The target is a DUF2785 domain-containing protein from Streptomyces.

Target sequence: MHAVAHGADLLGALGLHPEVPPADMPALAAARLLSPTDELFAQQEDDRLAQAVARCLTRPDLTEAEATGWLDPLGAHFAAGRPPGVPTTPAHTSNALRTLRMLYLLADLGVRLHRGGPRVPLHYAGAVKRRLAEVLEPAFQAY

Starting nanobody, numbered sequentially along the chain: QVQLQESGGGLVQAGGSLRLSCAASGNTDSLDVMGWYRQAPGKEREFVAAIFRNGRAIYADSVKGRFTISRDNAKNTVYLQMNSLKPEDTAVYYCASDNSDYWGQGTQVTVSS

Modelled complex:
Amino acid sequence: MHAVAHGADLLGALGLHPEVPPADMPALAAARLLSPTDELFAQQEDDRLAQAVARCLTRPDLTEAEATGWLDPLGAHFAAGRPPGVPTTPAHTSNALRTLRMLYLLADLGVRLHRGGPRVPLHYAGAVKRRLAEVLEPAFQAY
Amino acid sequence: QVQLQESGGGLVQAGGSLRLSCAASGNTDSLDVMGWYRQAPGKEREFVAAIFRNGRAIYADSVKGRFTISRDNAKNTVYLQMNSLKPEDTAVYYCASDNSDYWGQGTQVTVSS
């Protein structure tokens, strides 16, 4: 039986490490979500990445600017919309949508820092949810 | 889309040393972080060490001072030098990166007392 270790787990572990600035792993996650790909997150990679980011956002040294600012490139991406002549949503846009929707759920419910643990609230959960709603609004309107 | 291949495990006496390697192949342009996890039988996988593209390294407390992670960006390879090995370091060691679920099968490290 394979033990499953994923890049999202690495981002989550580093995002909780006190020597890593609180915004670094969320920003790296945003960069990965914006990288074009033909691969859809069909095996809960969106859930695992959202969990990793949510864990980063539980840091006691997190500022509100750090909690929300990493979303700005994603906001710009969704606001730009689908290019003319492109009939389907690109895979990386679809992956980002699902990841951010799961992150909204975790901001509402709290996140477990390890399997079997209690849910821990995100710092600035209200601000995170408001920013996510702003970022996702253009995608919802386009449906 | 990134494949990771671990090597360098083996059997060693307590106090000894081993060096693990992890070579990355495929779409490696976006490998900003590479690192190591380990899993002992009956335990959850745990973080060991990671290294950023700029060379900054982060270690789990249990290995700090004994293990050194390094990377060769030209070869897309990360190394874990493990010194002063203890029986509790016995585990399968897995390479990981920030941009993939592509994993190697791991490499077994066994430290005898």

All structures and binding outcomes here are computational predictions, and none has been measured.

Problem: What's the binding verdict on Phe52→Tyr in CDR2 together with Asp98→Ile in CDR3?

Solution: Favorable: stronger binding is predicted, and this candidate becomes the incumbent. Tyr52 keeps phenylalanine's contact with target Met25 and adds a hydrogen bond to Asp24. Asp98 lay against target Leu28 and formed a salt bridge with Arg32. Ile98 nestles among Leu10, Leu11, Met25 and Leu28, a greasy patch that plausibly suits it better, while binder Asp101 takes over the bridge. Neither mutation can be credited alone.

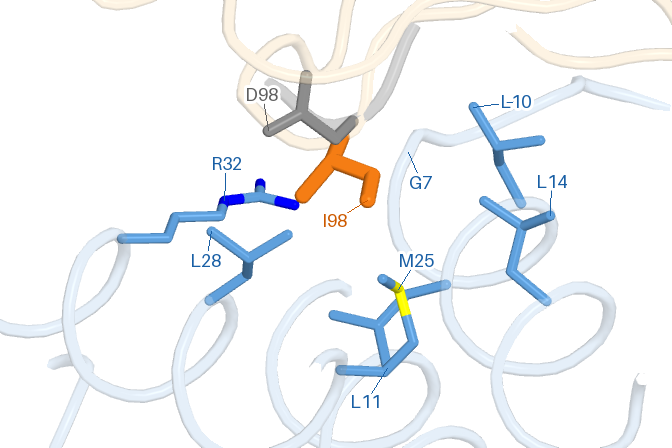
Asp98→Ile beside target Leu10, Leu11, Met25, Leu28 and Arg32, with the old side chain gray, the new orange and target residues blue. The close-ups each come from a single predicted structure, whose polar contacts are dashed; the text goes by what most predictions agree on, which may be fewer bonds.

Problem: What does Ala50→Val in CDR2 mean for binding?

Solution: Sharply reduced binding is predicted. Valine touches target Leu14 as alanine does, but the pose shifts and framework Tyr37 loses its hold on target Asp9. The site may lack room for a branched side chain.

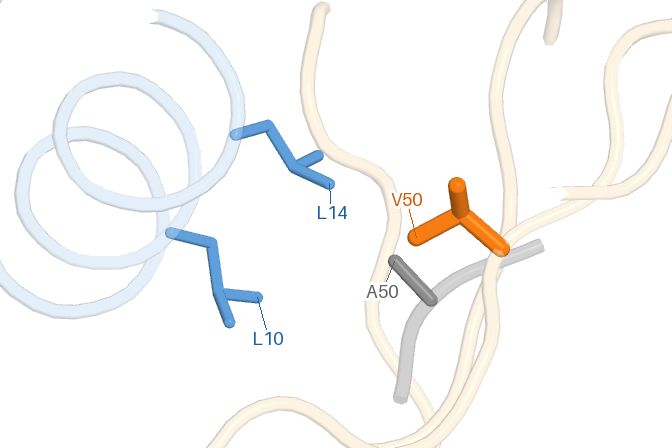
Ala50→Val beside target Leu10 and Leu14.

Problem: Is Arg56→Lys in CDR2, paired with Ser97→Pro in CDR3, an upgrade?

Solution: No, it is a large predicted downgrade. Arg56 donates a hydrogen bond to the backbone of target Glu19, whereas lysine keeps the charge but only brushes that residue. Proline, like serine, grazes target Gly7 and Leu10, though it may constrain the loop. Either mutation could be responsible.

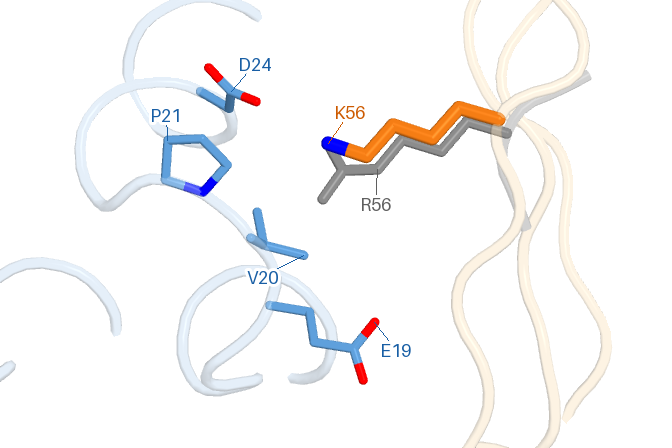
Arg56→Lys near target Glu19, Val20, Pro21 and Asp24.

Problem: How does Ala96→Leu, at the start of CDR3, change affinity?

Solution: It is predicted to raise it, so Leu96 joins Tyr52 and Ile98 in the incumbent. Alanine contacts only target Leu10, while leucine also reaches Ala5, probably burying more nonpolar surface. Several hydrogen bonds rearrange, and binder Asp101 gains one to target His6.

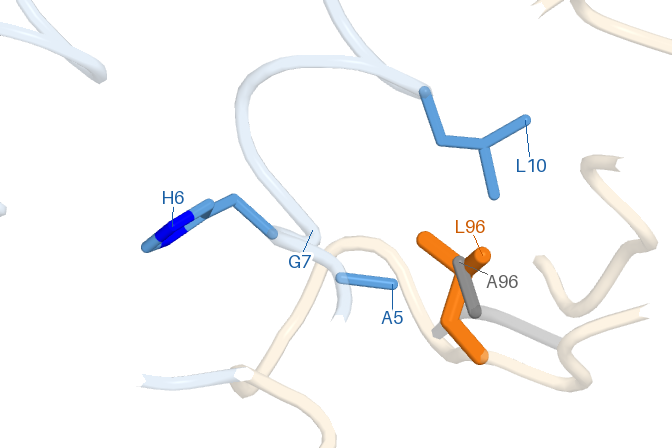
Ala96→Leu among target Ala5, His6, Gly7 and Leu10.

Problem: Does Ala50→Met compromise binding relative to the incumbent?

Solution: Yes, severely, according to the prediction. Alanine sits against target Leu14, but with methionine the nanobody cannot be placed reliably, so the new contacts are unknown. Alongside the valine result, this suggests that even a flexible side chain is too large here.

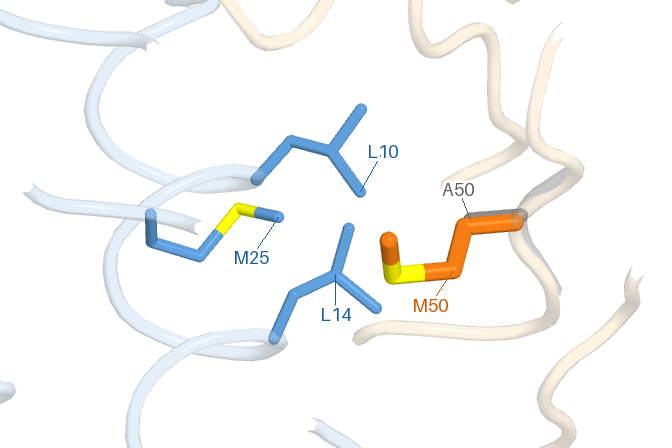
Ala50→Met laid onto the earlier pose, near target Leu10, Leu14 and Met25.

Problem: What's the verdict on Arg56→Ser with Asp101→Glu in CDR3?

Solution: Strongly unfavorable: much weaker binding is expected. Serine loses arginine's bond to target Glu19 and finds no lasting partner. Asp101 hydrogen-bonds to target His6 and the Gly7 backbone. The longer glutamate trades these for a salt bridge with Arg32 and a backbone bond with Ala5, while staying near the similarly charged target Glu45. The new bridge apparently cannot offset the combined losses.

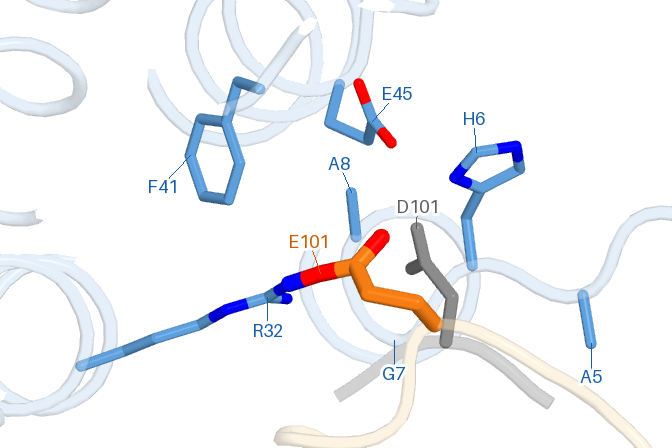
Asp101→Glu near target Ala5, His6, Gly7, Arg32 and Glu45.

Problem: What is the binding consequence of Ser97→Val alone?

Solution: Reduced binding is predicted. Serine skims target Gly7 and Leu10, and valine skims only Gly7. Elsewhere, framework Glu44 loses its salt bridge with target Arg115. With so little contact at position 97 itself, the cause is unclear.

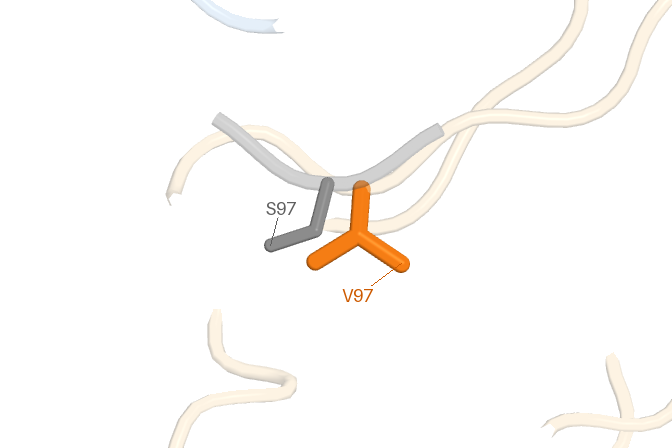
Ser97→Val, with no target residue near enough to draw.

Problem: Is Ser97→Val an upgrade when its CDR3 neighbor Tyr102→Trp comes with it?

Solution: No, the pair is a predicted downgrade. Tryptophan preserves tyrosine's backbone hydrogen bonds with target Val4 and Ala5 and extends its packing from Ala5 to Val4. Val97 again hardly meets the target. The outcome resembles that of valine alone, so the larger ring offers no evident rescue.

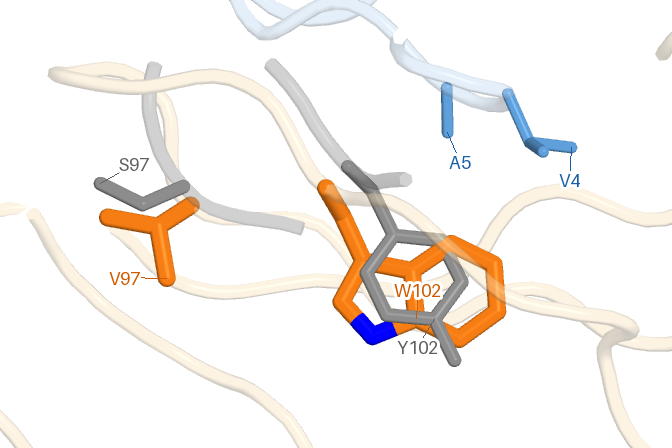
Tyr102→Trp and Ser97→Val, with target Val4 and Ala5.

Problem: How do Tyr52→Leu and Asp101→His together change affinity?

Solution: They probably lower it greatly. Leucine has no hydroxyl to offer target Asp24 and makes no consistent contact. Histidine gives up aspartate's bonds to target His6 and Gly7, bonding instead to Glu39 and the Ala5 backbone. Removing the negative charge near target Glu45 might seem helpful, but any benefit appears outweighed.

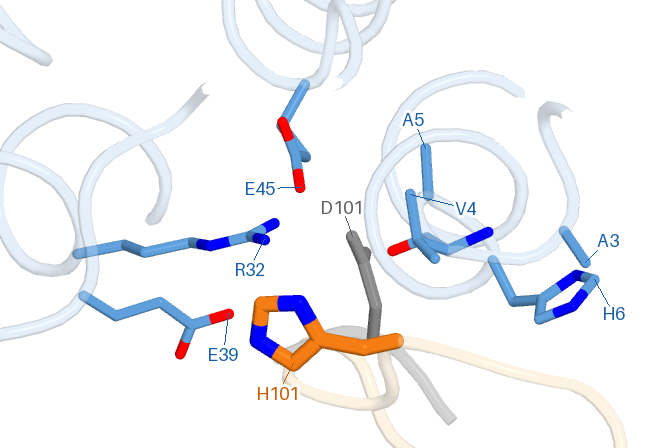
Asp101→His near target Ala5, His6, Glu39 and Glu45.

Problem: Does Tyr59→Phe in CDR2 compromise binding?

Solution: No, it roughly matches the incumbent in predicted binding and is not carried forward. Both residues hydrogen-bond to target His17 through their own backbone, which probably explains why the hydroxyl is dispensable.

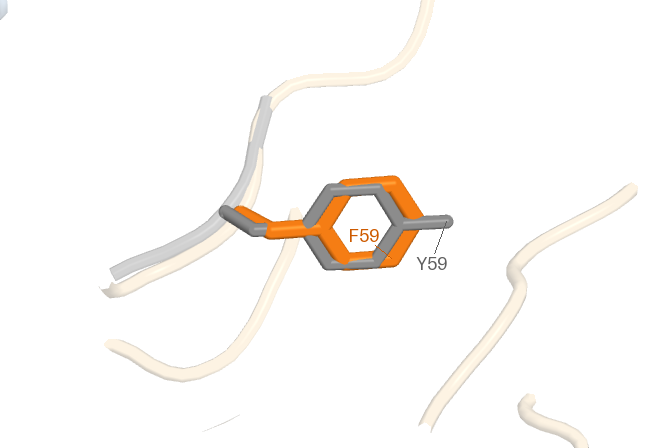
Tyr59→Phe, with no target residue close enough to show.

Problem: What's the binding verdict on Gly35→Arg in CDR1?

Solution: Very unfavorable, with far weaker binding predicted. Glycine lies just within reach of target Leu10. With arginine the nanobody adopts a different pose, in which the new side chain meets target Thr58 and Pro60. A long, charged residue probably cannot fit against the original hydrophobic surface.

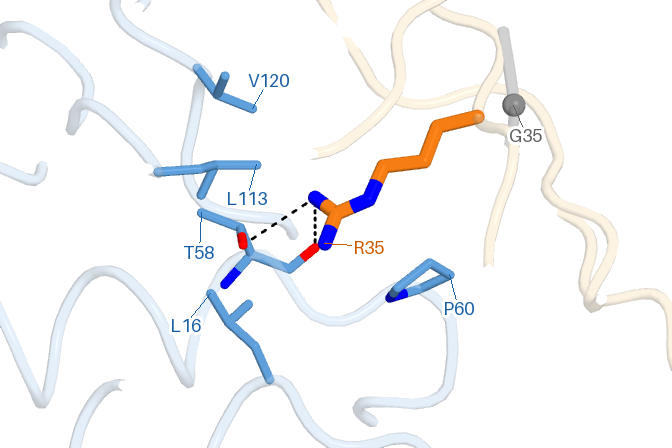
Gly35→Arg near target Thr58 and Pro60, with the old binder laid onto the new pose.

Problem: What does Asn99→Gln in CDR3 do to binding?

Solution: Predicted binding is essentially unaltered, and the incumbent keeps Asn99. Its backbone hydrogen bond to target Arg32 gives way to glutamine resting against the same residue, apparently an even exchange.

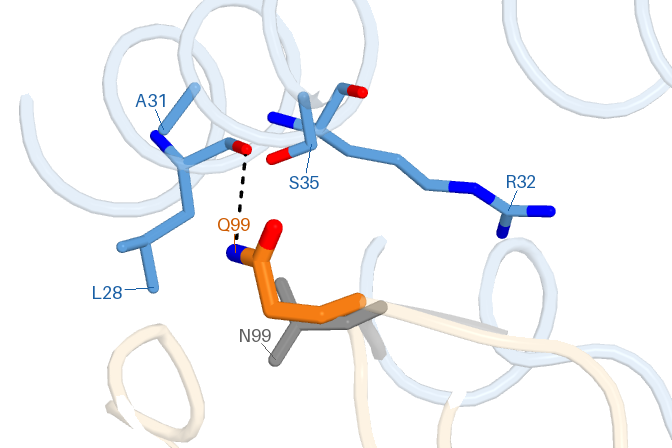
Asn99→Gln near target Leu28, Ala31, Arg32 and Ser35.

Problem: Is the combination of Ala50→Ile and Tyr52→Ile an upgrade?

Solution: No, it is a steep predicted downgrade. No trustworthy complex emerges to compare with the old contacts, Ala50 against target Leu14 and Tyr52 bonded to Asp24. Crowding at position 50 would agree with the valine and methionine candidates, though losing the tyrosine may also contribute.

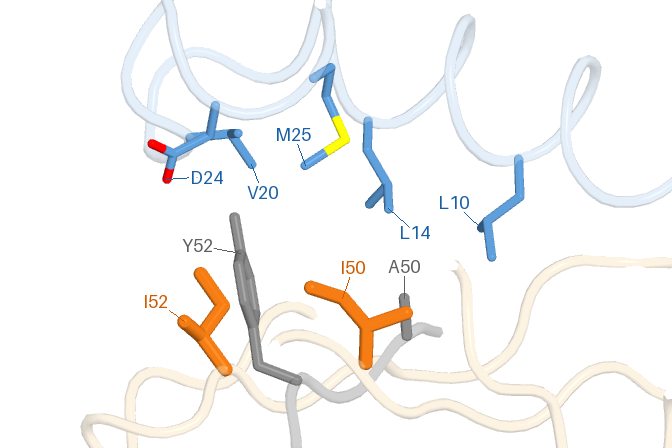
Ala50→Ile and Tyr52→Ile near target Leu14, Asp24 and Met25.

Problem: How does Tyr52→Arg with Asp101→Asn change affinity?

Solution: It is expected to lower it substantially. Arginine turns the hydrogen bond with target Asp24 into a salt bridge, but asparagine only grazes His6 and Arg32, losing aspartate's bonds to His6 and Gly7. Binder Tyr102 also loses its backbone bond with target Ala5. CDR3 may have loosened, although the two mutations cannot be separated.

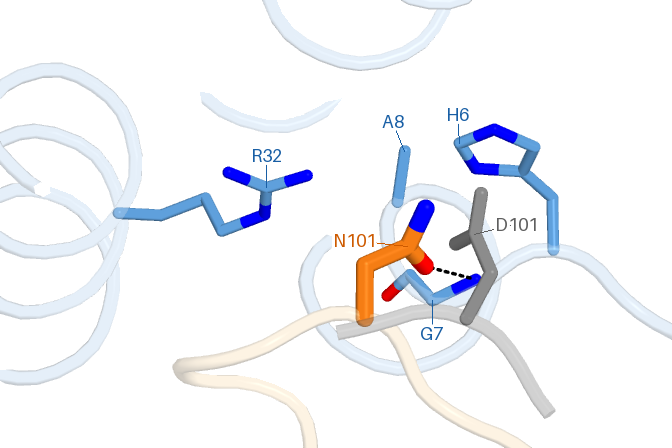
Asp101→Asn near target His6, Gly7 and Arg32, with the old binder laid onto the new pose.

Problem: Does Ile58→Val in CDR2, together with Ser97→Asp, compromise binding?

Solution: No, predicted binding is about level, and the incumbent stays. Valine retains isoleucine's contacts with target Leu14, His17 and Val20, dropping only Glu19, while Asp97 merely skirts Gly7. Binder Glu44 loses its bridge to target Arg115 here too, so that loss is a doubtful explanation for the Ser97→Val result.

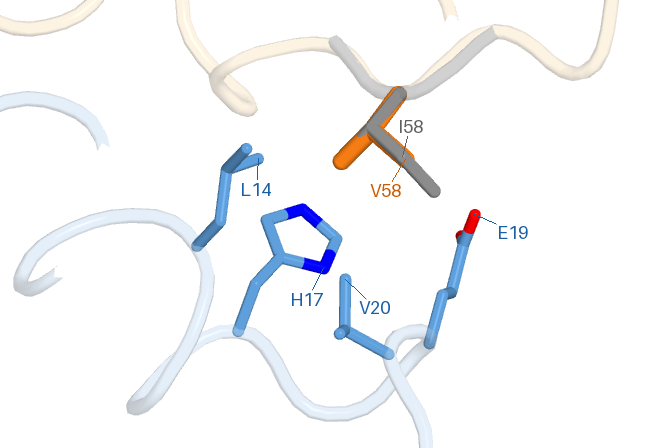
Ile58→Val beside target Leu14, His17, Glu19 and Val20.

Problem: What's the verdict on Arg56→Asn combined with Ser97→Val?

Solution: Markedly unfavorable: much weaker binding is predicted. Asparagine loses arginine's bond to the target Glu19 backbone and forms no stable replacement, while Val97 remains peripheral. The drop exceeds that of Ser97→Val alone, suggesting that arginine's reach and hydrogen bonding matter.

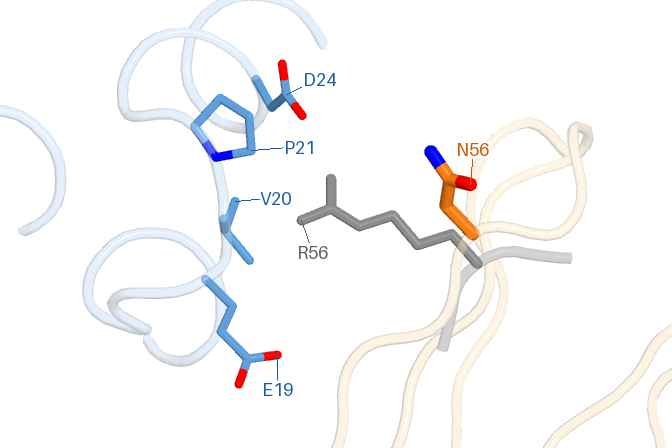
Arg56→Asn near target Glu19, Val20, Pro21 and Asp24.

The best design overall carries Phe52→Tyr, Ala96→Leu and Asp98→Ile. It is predicted to bind far better than the starting nanobody, with a confidently modelled interface.

Final sequence: QVQLQESGGGLVQAGGSLRLSCAASGNTDSLDVMGWYRQAPGKEREFVAAIYRNGRAIYADSVKGRFTISRDNAKNTVYLQMNSLKPEDTAVYYCLSINSDYWGQGTQVTVSS

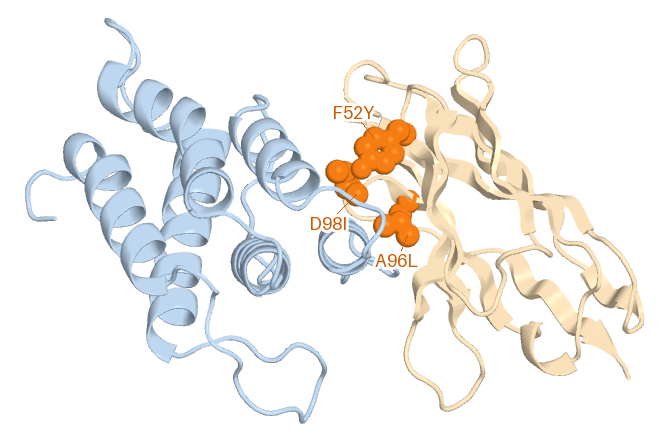
The final complex, with the target pale blue, the binder pale orange and the mutated side chains as orange spheres.

The predictions favor a binder that covers the target's helical leucines with well-fitted hydrophobic side chains. Leu96 spans target Ala5 and Leu10, and Ile98 meets Leu10, Leu11 and Leu28. Binder Tyr37, Phe47 and Ile58 extend that cover across Leu10 and Leu14. Within this surface, small residues are favored at binder positions 35 and 50, where every enlargement tried disturbs the modelled pose.

Around that core, the predictions favor specific hydrogen bonds: Tyr52 to target Asp24, Arg56 to the Glu19 backbone, and Asp101 to His6 and Gly7, with the backbone of Tyr102 pairing with target Val4 and Ala5. Every candidate that replaces Tyr52, Arg56 or Asp101 fares much worse, though each carries a second mutation, so their individual importance is inferred. Conservative changes appear tolerated at binder positions 58, 59 and 99. The models argue against valine at 97, bulk at 35 or 50, and giving up established hydrogen bonds for the promise of a new salt bridge.